The target is an AMP-binding enzyme C-terminal domain-containing protein from Strongyloidea.

Target sequence: MDEEGSIEIVANKEDLIYDNNNGLVEHWNIERLLNQNDLIKGVQVVSIGRGQPVTAVCVLRNSQTNISHVRSELVAMCKKHMFPIPDRFAFVHDFPRIHTKIQKYRIREMLREGRISVY

Starting binder sequence: GRVRHDDVILEYEIKDKKLILDSLILIDGSTVYKALSDKIEYDEEGHIKNSNLPLPKGRTVSISQDKKNGFVHIEITYPDGTTKVIIIKL

The predicted pose of the binder on its target:
């Protein structure tokens, strides 16, 4: 947290999420919050289109952890901090990368094609 | 405040809950724009109109205001057509 709560972010324009009322979903704040949870290694908050479900795509720190438990804890975190709750959660083994950069567009494609289960 | 993306540094201030865009400089210290707010066009409601300004290396910067959400968008478009956006919440 920098000066009076950072209000600056740098994102690919295509990764911005808008709801049905053209409200900007602050996906970076949800990611920052959820990444604090010890049960996950990382989270990417995505949507496949305007007004489509907001999905938190997570990588578990321990692949044996119960998914329902993790989902419940992440939802509780959002509620506790008065953050928007993602519409759905997905759990993947790892994020697709090019040159160590996570490829959000590939995550969106996997969701669009039904290649990841959502909860 | 100050935000950096790539070799570009944007300097700004928030005064009386308004965003004032000061300068856009390069990391090598050269100044691309000074008094950036003077280069911005505003609509009749006082909101930032979409402004496109050239940057070195074939890039452009577009500054606009998302009135519904209370953000200023600073978009840098690269020669390959990709666009990065810096978002500042007012």
């Amino acid at each position: 947290m920098d000066e009076e709560g950072s209000i600056e972010i740098v994102a690919n324009k295509e990764d911005l999420i808008y709801d049905n009322n053209n409200g900007l979903v602050e996906h970076w704040n949800i990611e920052r919050l959820l990444n604090q949870n010890d049960l996950i290694k990382g989270v990417q908050v995505v949507s496949i289109g305007r007004g489509q479900p907001v999905t938190a795509v997570c990588v578990l720190r321990n692949s044996q952890t119960n998914i329902s438990h993790v989902r419940s804890e992440l939802v509780a975190m959002c509620k506790k901090h008065m953050f928007p709750i993602p519409d759905r959660f997905a759990f993947v083994h790892d994020f697709p990368r090019i040159h160590t950069k996570i490829q959000k567009y590939r995550i969106r494609e996997m969701l669009r094609e039904g290649r990841i289960s959502v909860y | 405040g100050r935000v950096r993306h790539d070799d570009v540094i944007l300097e700004y201030e928030i005064k009386d809950k308004k965003l004032i865009l000061d300068s856009l400089i390069l990391i090598d210290g050269s100044t691309v724009y000074k008094a950036l707010s003077d280069k911005i066009e505003y609509d009749e409601e006082g909101h930032i109109k979409n402004s496109n300004l050239p940057l070195p290396k074939g890039r452009t910067v577009s500054i606009s205001q998302d009135k519904k959400n209370g953000f200023v968008h600073i978009e840098i478009t690269y020669p390959d057509g990709t666009t990065k956006v810096i978002i500042i919440k007012l």

All structures here are computed, and every gain, loss or preservation of binding is a prediction rather than a measurement.

## Candidate 1: F71Y and K84M

Binder Phe71 lies against target Leu24, Glu26 and Trp28, while binder Lys84 hydrogen-bonds to target Asn12. Versus the starting sequence, the double mutant is predicted to bind better and becomes the parent sequence. Tyr71 touches target Glu8 and Leu24 and hydrogen-bonds to Glu26, and Met84 rests on target Ala11 and Asn12. The added hydroxyl plausibly suits the acidic neighbor, although either mutation could supply the gain.

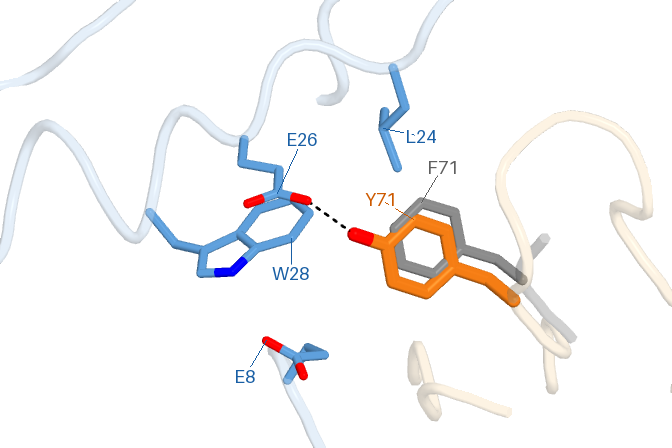
F71Y beside target Glu8, Leu24, Glu26 and Trp28, with the old side chain gray, the new one orange and target residues blue. Only one of the repeated predictions is pictured each time, with dashes for its possible hydrogen bonds; only those that persist from model to model count as bonds in the text.

## Candidate 2: M84K and V85F

M84K restores the original lysine beside target Ala11 and Asn12. Binder Val85, on strand 8, pairs its backbone with target Ala11 and contacts Lys13 and Leu16. This variant is a far weaker predicted binder than the parent sequence, with no reliable placement on the target. Since the starting design accommodates Lys84, suspicion falls on the bulky Phe85.

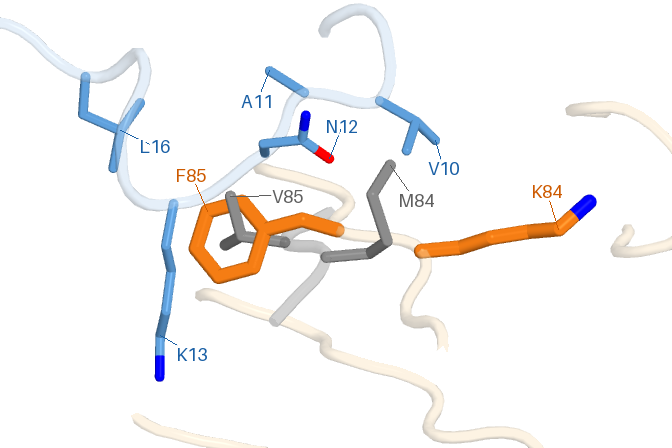
V85F and M84K with target Val10, Ala11, Asn12, Lys13 and Leu16.

## Candidate 3: Y12H and N69G

Binder Tyr12 hydrogen-bonds to the backbone of target Gly5, and the binder's loop residue Asn69 to that of target Asn22 and Leu24. The variant's modelled grip is far looser than before, and no dependable complex emerges. Histidine's shorter reach or glycine's missing side chain could each remove a polar anchor.

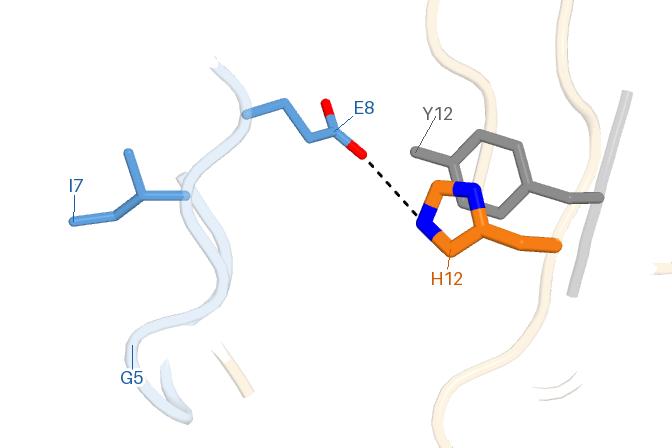
Y12H near target Gly5, Ile7 and Glu8.

## Candidate 4: K68R and I86V

Binder Lys68 hydrogen-bonds to the backbone of target Asn21 and touches Asn22, while binder Ile86 contacts target Val10. The variant shows essentially unchanged predicted binding and is not carried forward. Val86 still reaches target Val10. Arg68 bonds to the backbone of both target asparagines, but binder Asn69 loses its hydrogen bonds, so the changes may cancel.

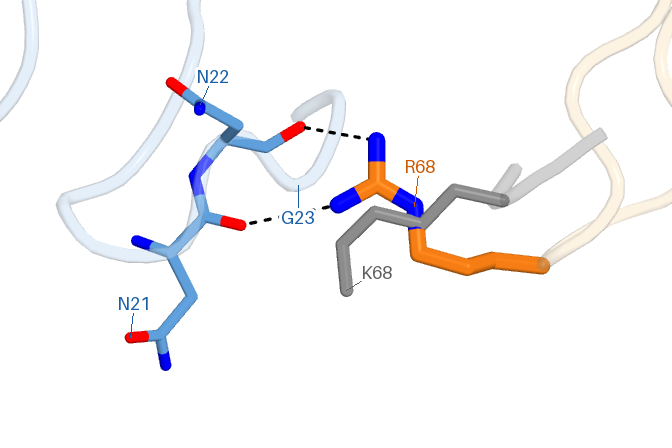
K68R beside target Asn21, Asn22 and Gly23.

## Candidate 5: I14V and V85F

Binder Ile14 touches target Gly5, and binder Val85 sits against target Lys13 and Leu16. The variant performs far worse than the parent sequence in the prediction, finding no convincing binding position. A second collapse with Phe85 suggests that its ring crowds the paired strands.

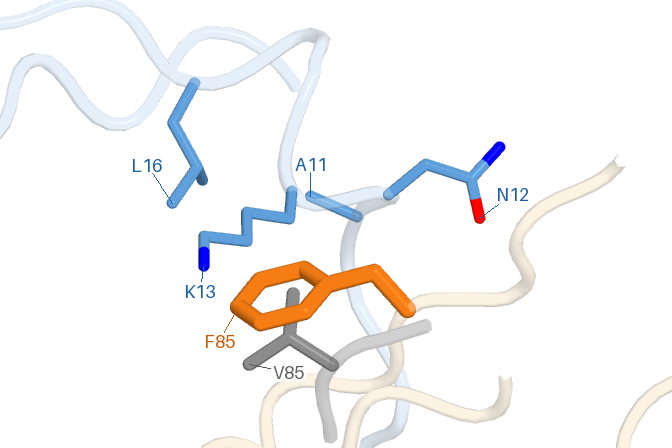
V85F with target Ala11, Asn12, Lys13 and Leu16.

## Candidate 6: K17G and E75K

Binder Lys17 only grazes target Glu4, whereas binder Glu75 forms a salt bridge with target Lys13. Predicted binding worsens sharply, and the complex cannot be modelled with confidence. Placing lysine opposite lysine probably turns attraction into repulsion, though the loop glycine may contribute.

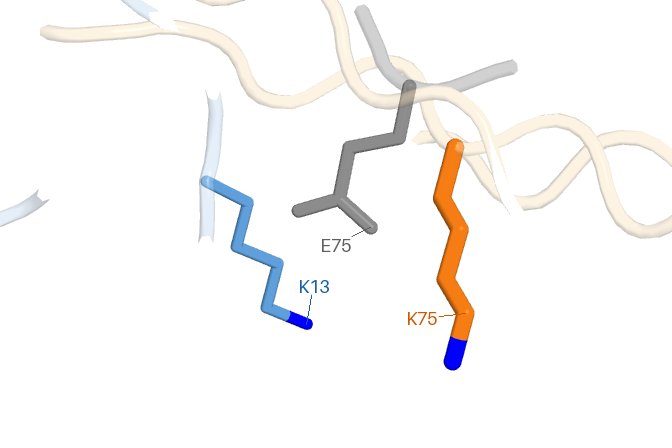
E75K opposite target Lys13.

## Candidate 7: I14V and N52T

Binder Ile14 meets target Gly5, while binder Asn52 has no lasting target contact. Versus the parent sequence, this pair is predicted to bind about equally well and is not kept. Val14 brushes target Ser6, and Thr52 makes no lasting contact either. This tolerance of Val14 further implicates Phe85 in candidate 5.

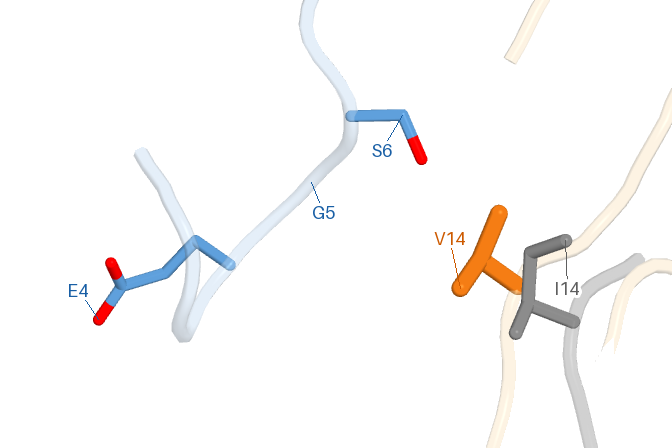
I14V near target Glu4, Gly5 and Ser6.

## Candidate 8: V3T and I88V

Binder Val3 contacts target Ile7, and binder Ile88 contacts target Gly5. The variant is expected to be about as effective a binder as the parent sequence, which stays in place. Thr3 only skims target Val10, and Val88 skims Ser6 and Ile7. Binder Tyr71 gains contact with target Trp28, while binder Lys89 loses a backbone bond to target Gly5. The contacts given up appear peripheral.

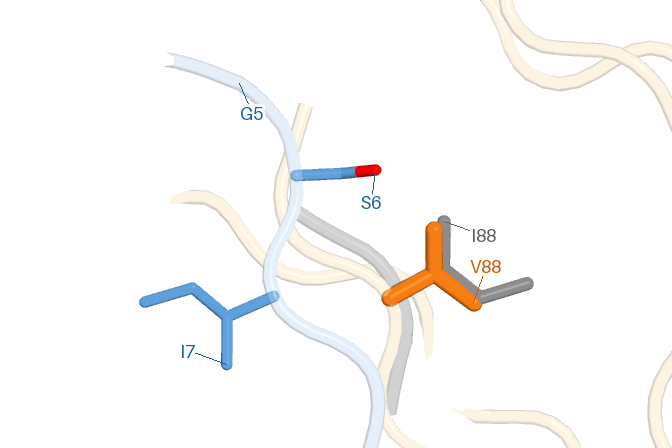
I88V near target Gly5, Ser6 and Ile7.

## Candidate 9: I86L and K89F

Binder Ile86 rests on target Val10. Binder Lys89 makes backbone hydrogen bonds with target Gly5 and Ser6 and touches Glu8. The computed grip is far looser than before, with no trustworthy arrangement of the chains. Losing a positive charge near target glutamates may be costly, or leucine may suit the strand less well than the β-branched isoleucine and valine.

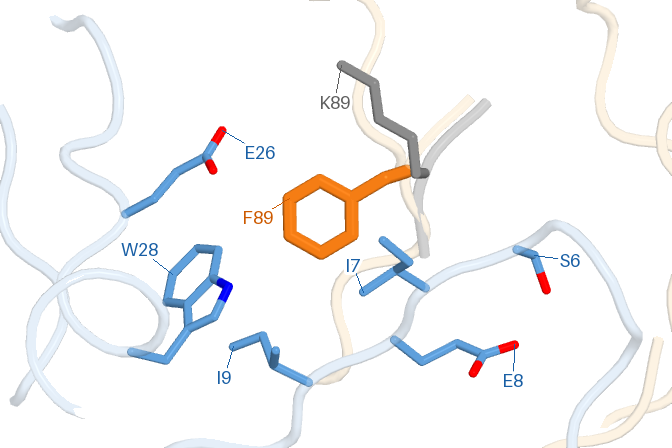
K89F with target Ser6, Ile7, Glu8, Ile9, Glu26 and Trp28.

## Candidate 10: N69W and M84S

Binder Asn69 bonds to the backbone of target Asn22 and Leu24, and binder Met84 covers target Ala11 and Asn12. The variant shows reduced predicted binding and is set aside. Trp69 bonds to the backbone of target Asn21 and Asn22 but leaves Leu24, while Ser84 scarcely reaches its neighbors. New contacts elsewhere, including a hydrogen bond from binder His73 to target Tyr18, apparently fail to compensate.

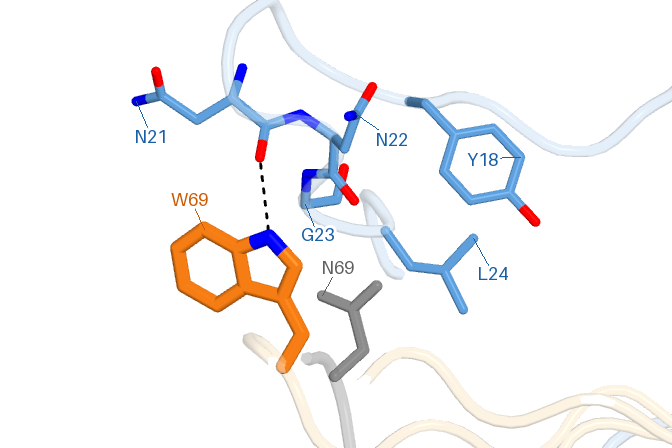
N69W with target Tyr18, Asn21, Asn22, Gly23 and Leu24.

## Candidate 11: Y71W and I87F

Binder Tyr71 hydrogen-bonds to target Glu26 and touches Glu8 and Leu24. Binder Ile87 pairs with the backbone of target Glu8 and Ile9, its side chain meeting Ile9, Leu16 and Trp28. In the model, the variant performs far worse than the parent sequence and lacks a credible docking position. Enlarging both residues may overfill this largely hydrophobic patch.

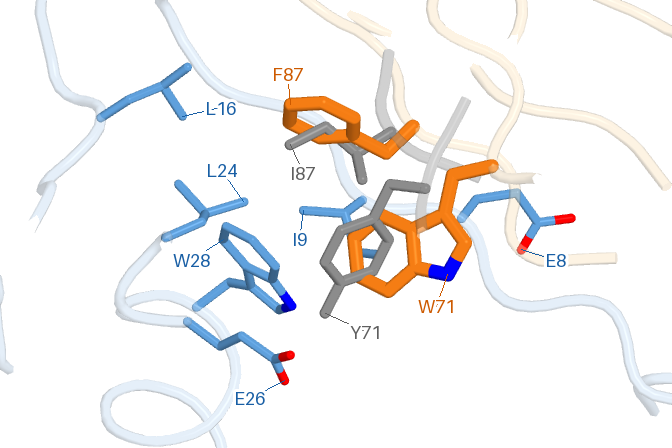
I87F and Y71W among target Glu8, Ile9, Leu16, Leu24, Glu26 and Trp28.

## Candidate 12: H5Y and I87L

Binder His5 lies on target Val10, and binder Ile87 on target Ile9, Leu16 and Trp28. Predicted binding improves greatly, making this the new parent sequence. Tyr5 retains the contact with target Val10. Leu87 keeps target Ile9 and Trp28 but gives up Leu16 and the backbone bond to Glu8, while binder Tyr71 now reaches target Trp28. A better hydrophobic fit at either position is plausible, but the contacts do not explain so large a gain.

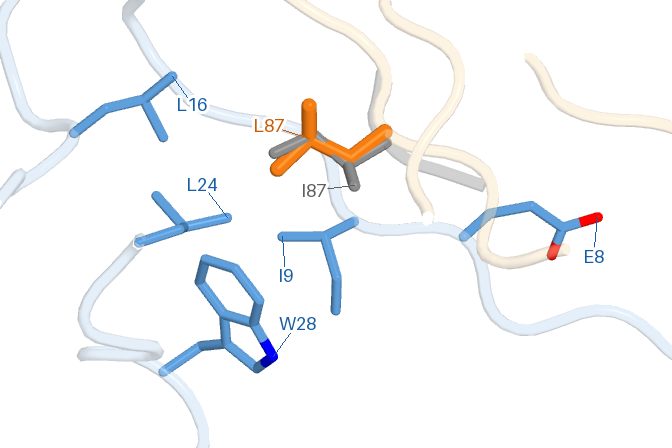
I87L among target Glu8, Ile9, Leu16, Leu24 and Trp28.

## Candidate 13: V3L and V85W

Binder Val3 has no persistent contact in this parent sequence, while binder Val85 fits against target Ala11, Lys13 and Leu16. The double mutant is predicted to bind far worse. Leu3 reaches target Glu8, and Trp85 keeps the backbone bond to target Ala11. However, binder Thr83 loses its backbone bond to target Lys13, and binder Glu75 no longer lies closely against that lysine. The large ring probably pries this end of the interface apart.

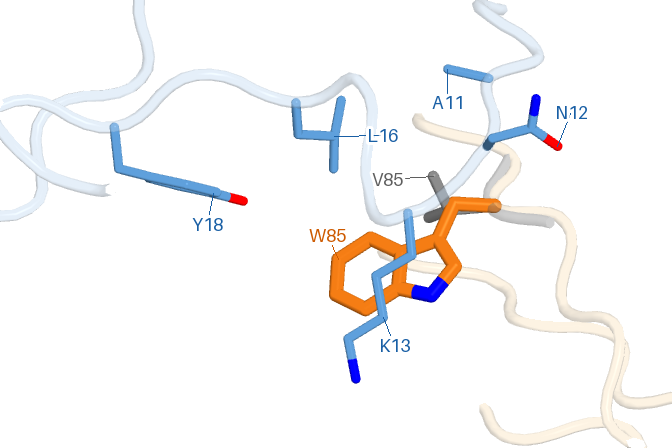
V85W with target Ala11, Asn12, Lys13, Leu16 and Tyr18.

## Candidate 14: D66E and N69P

Binder Asp66 makes slight contact with target Tyr18, and binder Asn69 bonds to the backbone of target Asn22 and Leu24. The variant is a weaker predicted binder than the parent sequence. Glu66 remains marginal, and Pro69 merely rests on target Leu24. Proline cannot donate hydrogen bonds, which likely accounts for the decline.

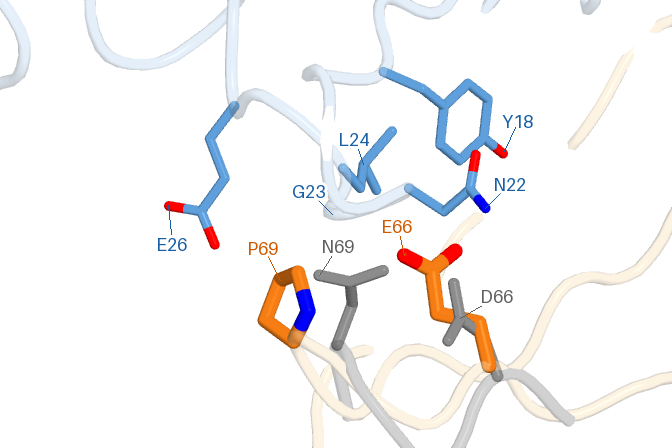
N69P and D66E near target Tyr18, Asn22, Gly23, Leu24 and Glu26.

## Candidate 15: K15E and Y71L

Binder Lys15 has no regular target partner, whereas binder Tyr71 contacts target Leu24 and Trp28 and hydrogen-bonds to Glu26. The modelled grip is looser than before. Glu15 also lacks a partner, and Leu71 only brushes target Leu24. Losing both ring and hydroxyl is the likelier cause.

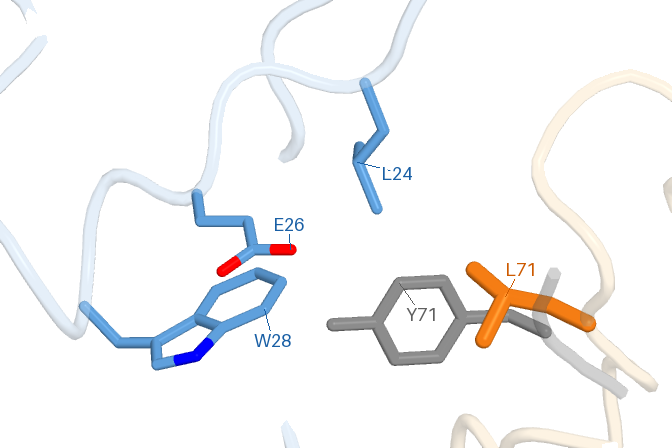
Y71L beside target Leu24, Glu26 and Trp28.

## Candidate 16: Y5M and I14Q

Binder Tyr5 sits on target Val10, and binder Ile14 now has no consistent target contact. The variant shows improved predicted binding and becomes the parent sequence. Met5 stays on target Val10, and Gln14 lightly touches target Ser6. Flexible methionine may fit the valine better, but the contacts change too little to establish a cause.

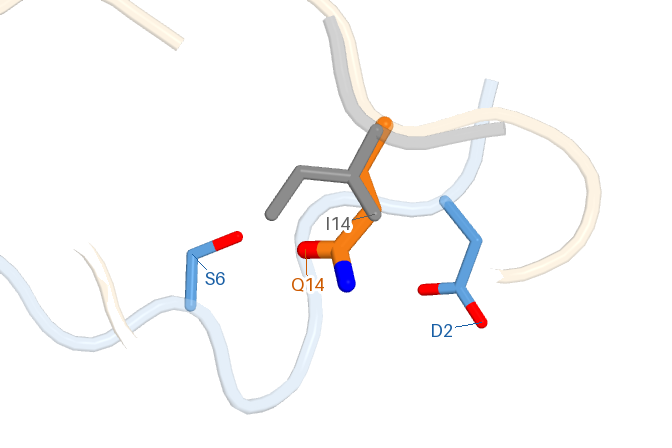
I14Q near target Asp2 and Ser6.

## Candidate 17: V3A and E75L

Binder Val3 touches target Glu8, and binder Glu75 forms its salt bridge with target Lys13. The variant is computed to perform worse than the parent sequence. Both replacements still touch the same target residues, but Leu75 cannot form the salt bridge. Together with the larger drop seen with Lys75, this suggests that negative charge matters here.

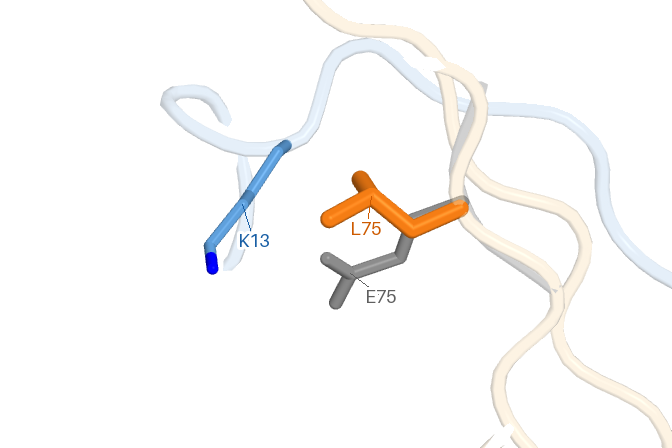
E75L opposite target Lys13.

## The resulting design

Candidate 16 is the best overall, carrying H5M, I14Q, F71Y, K84M and I87L. It is predicted to bind far better than the starting sequence, with a confidently modelled interface.

Final binder sequence: GRVRMDDVILEYEQKDKKLILDSLILIDGSTVYKALSDKIEYDEEGHIKNSNLPLPKGRTVSISQDKKNGYVHIEITYPDGTTMVILIKL

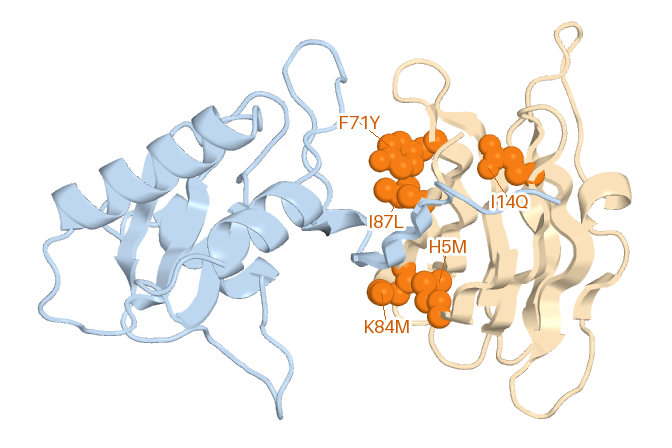
The final complex, with the target pale blue, the binder pale orange and the side chains that differ from the start as orange spheres.

## What the target asks of a binder

The predictions favor a binder strand that pairs with the target's, joining the backbones of binder Thr83, Val85, Leu87 and Lys89 to target Lys13, Ala11, Ile9 and Ile7, respectively. Along it they favor aliphatic side chains: compact valine at 85, leucine at 87 against target Trp28, and methionine at 84 over target Ala11 and Asn12. Nearby, binder Met5 covers target Val10.

Around this core, the preferred binder residues are tyrosine at 71 for target Leu24, Glu26 and Trp28, glutamate at 75 for target Lys13, and asparagine at 69 for the backbone of the target loop. Binder Tyr12, which hydrogen-bonds to target Glu8, and Lys89 are prudent to keep, while positions 14, 52, 68 and 88 tolerate the conservative changes tried.

The predictions argue most consistently against aromatic bulk at binder position 85, loss of the acid at 75 and replacement of Asn69, and more tentatively against enlarging 71 and 87 together. Because all mutations come in pairs, these individual preferences remain inferences.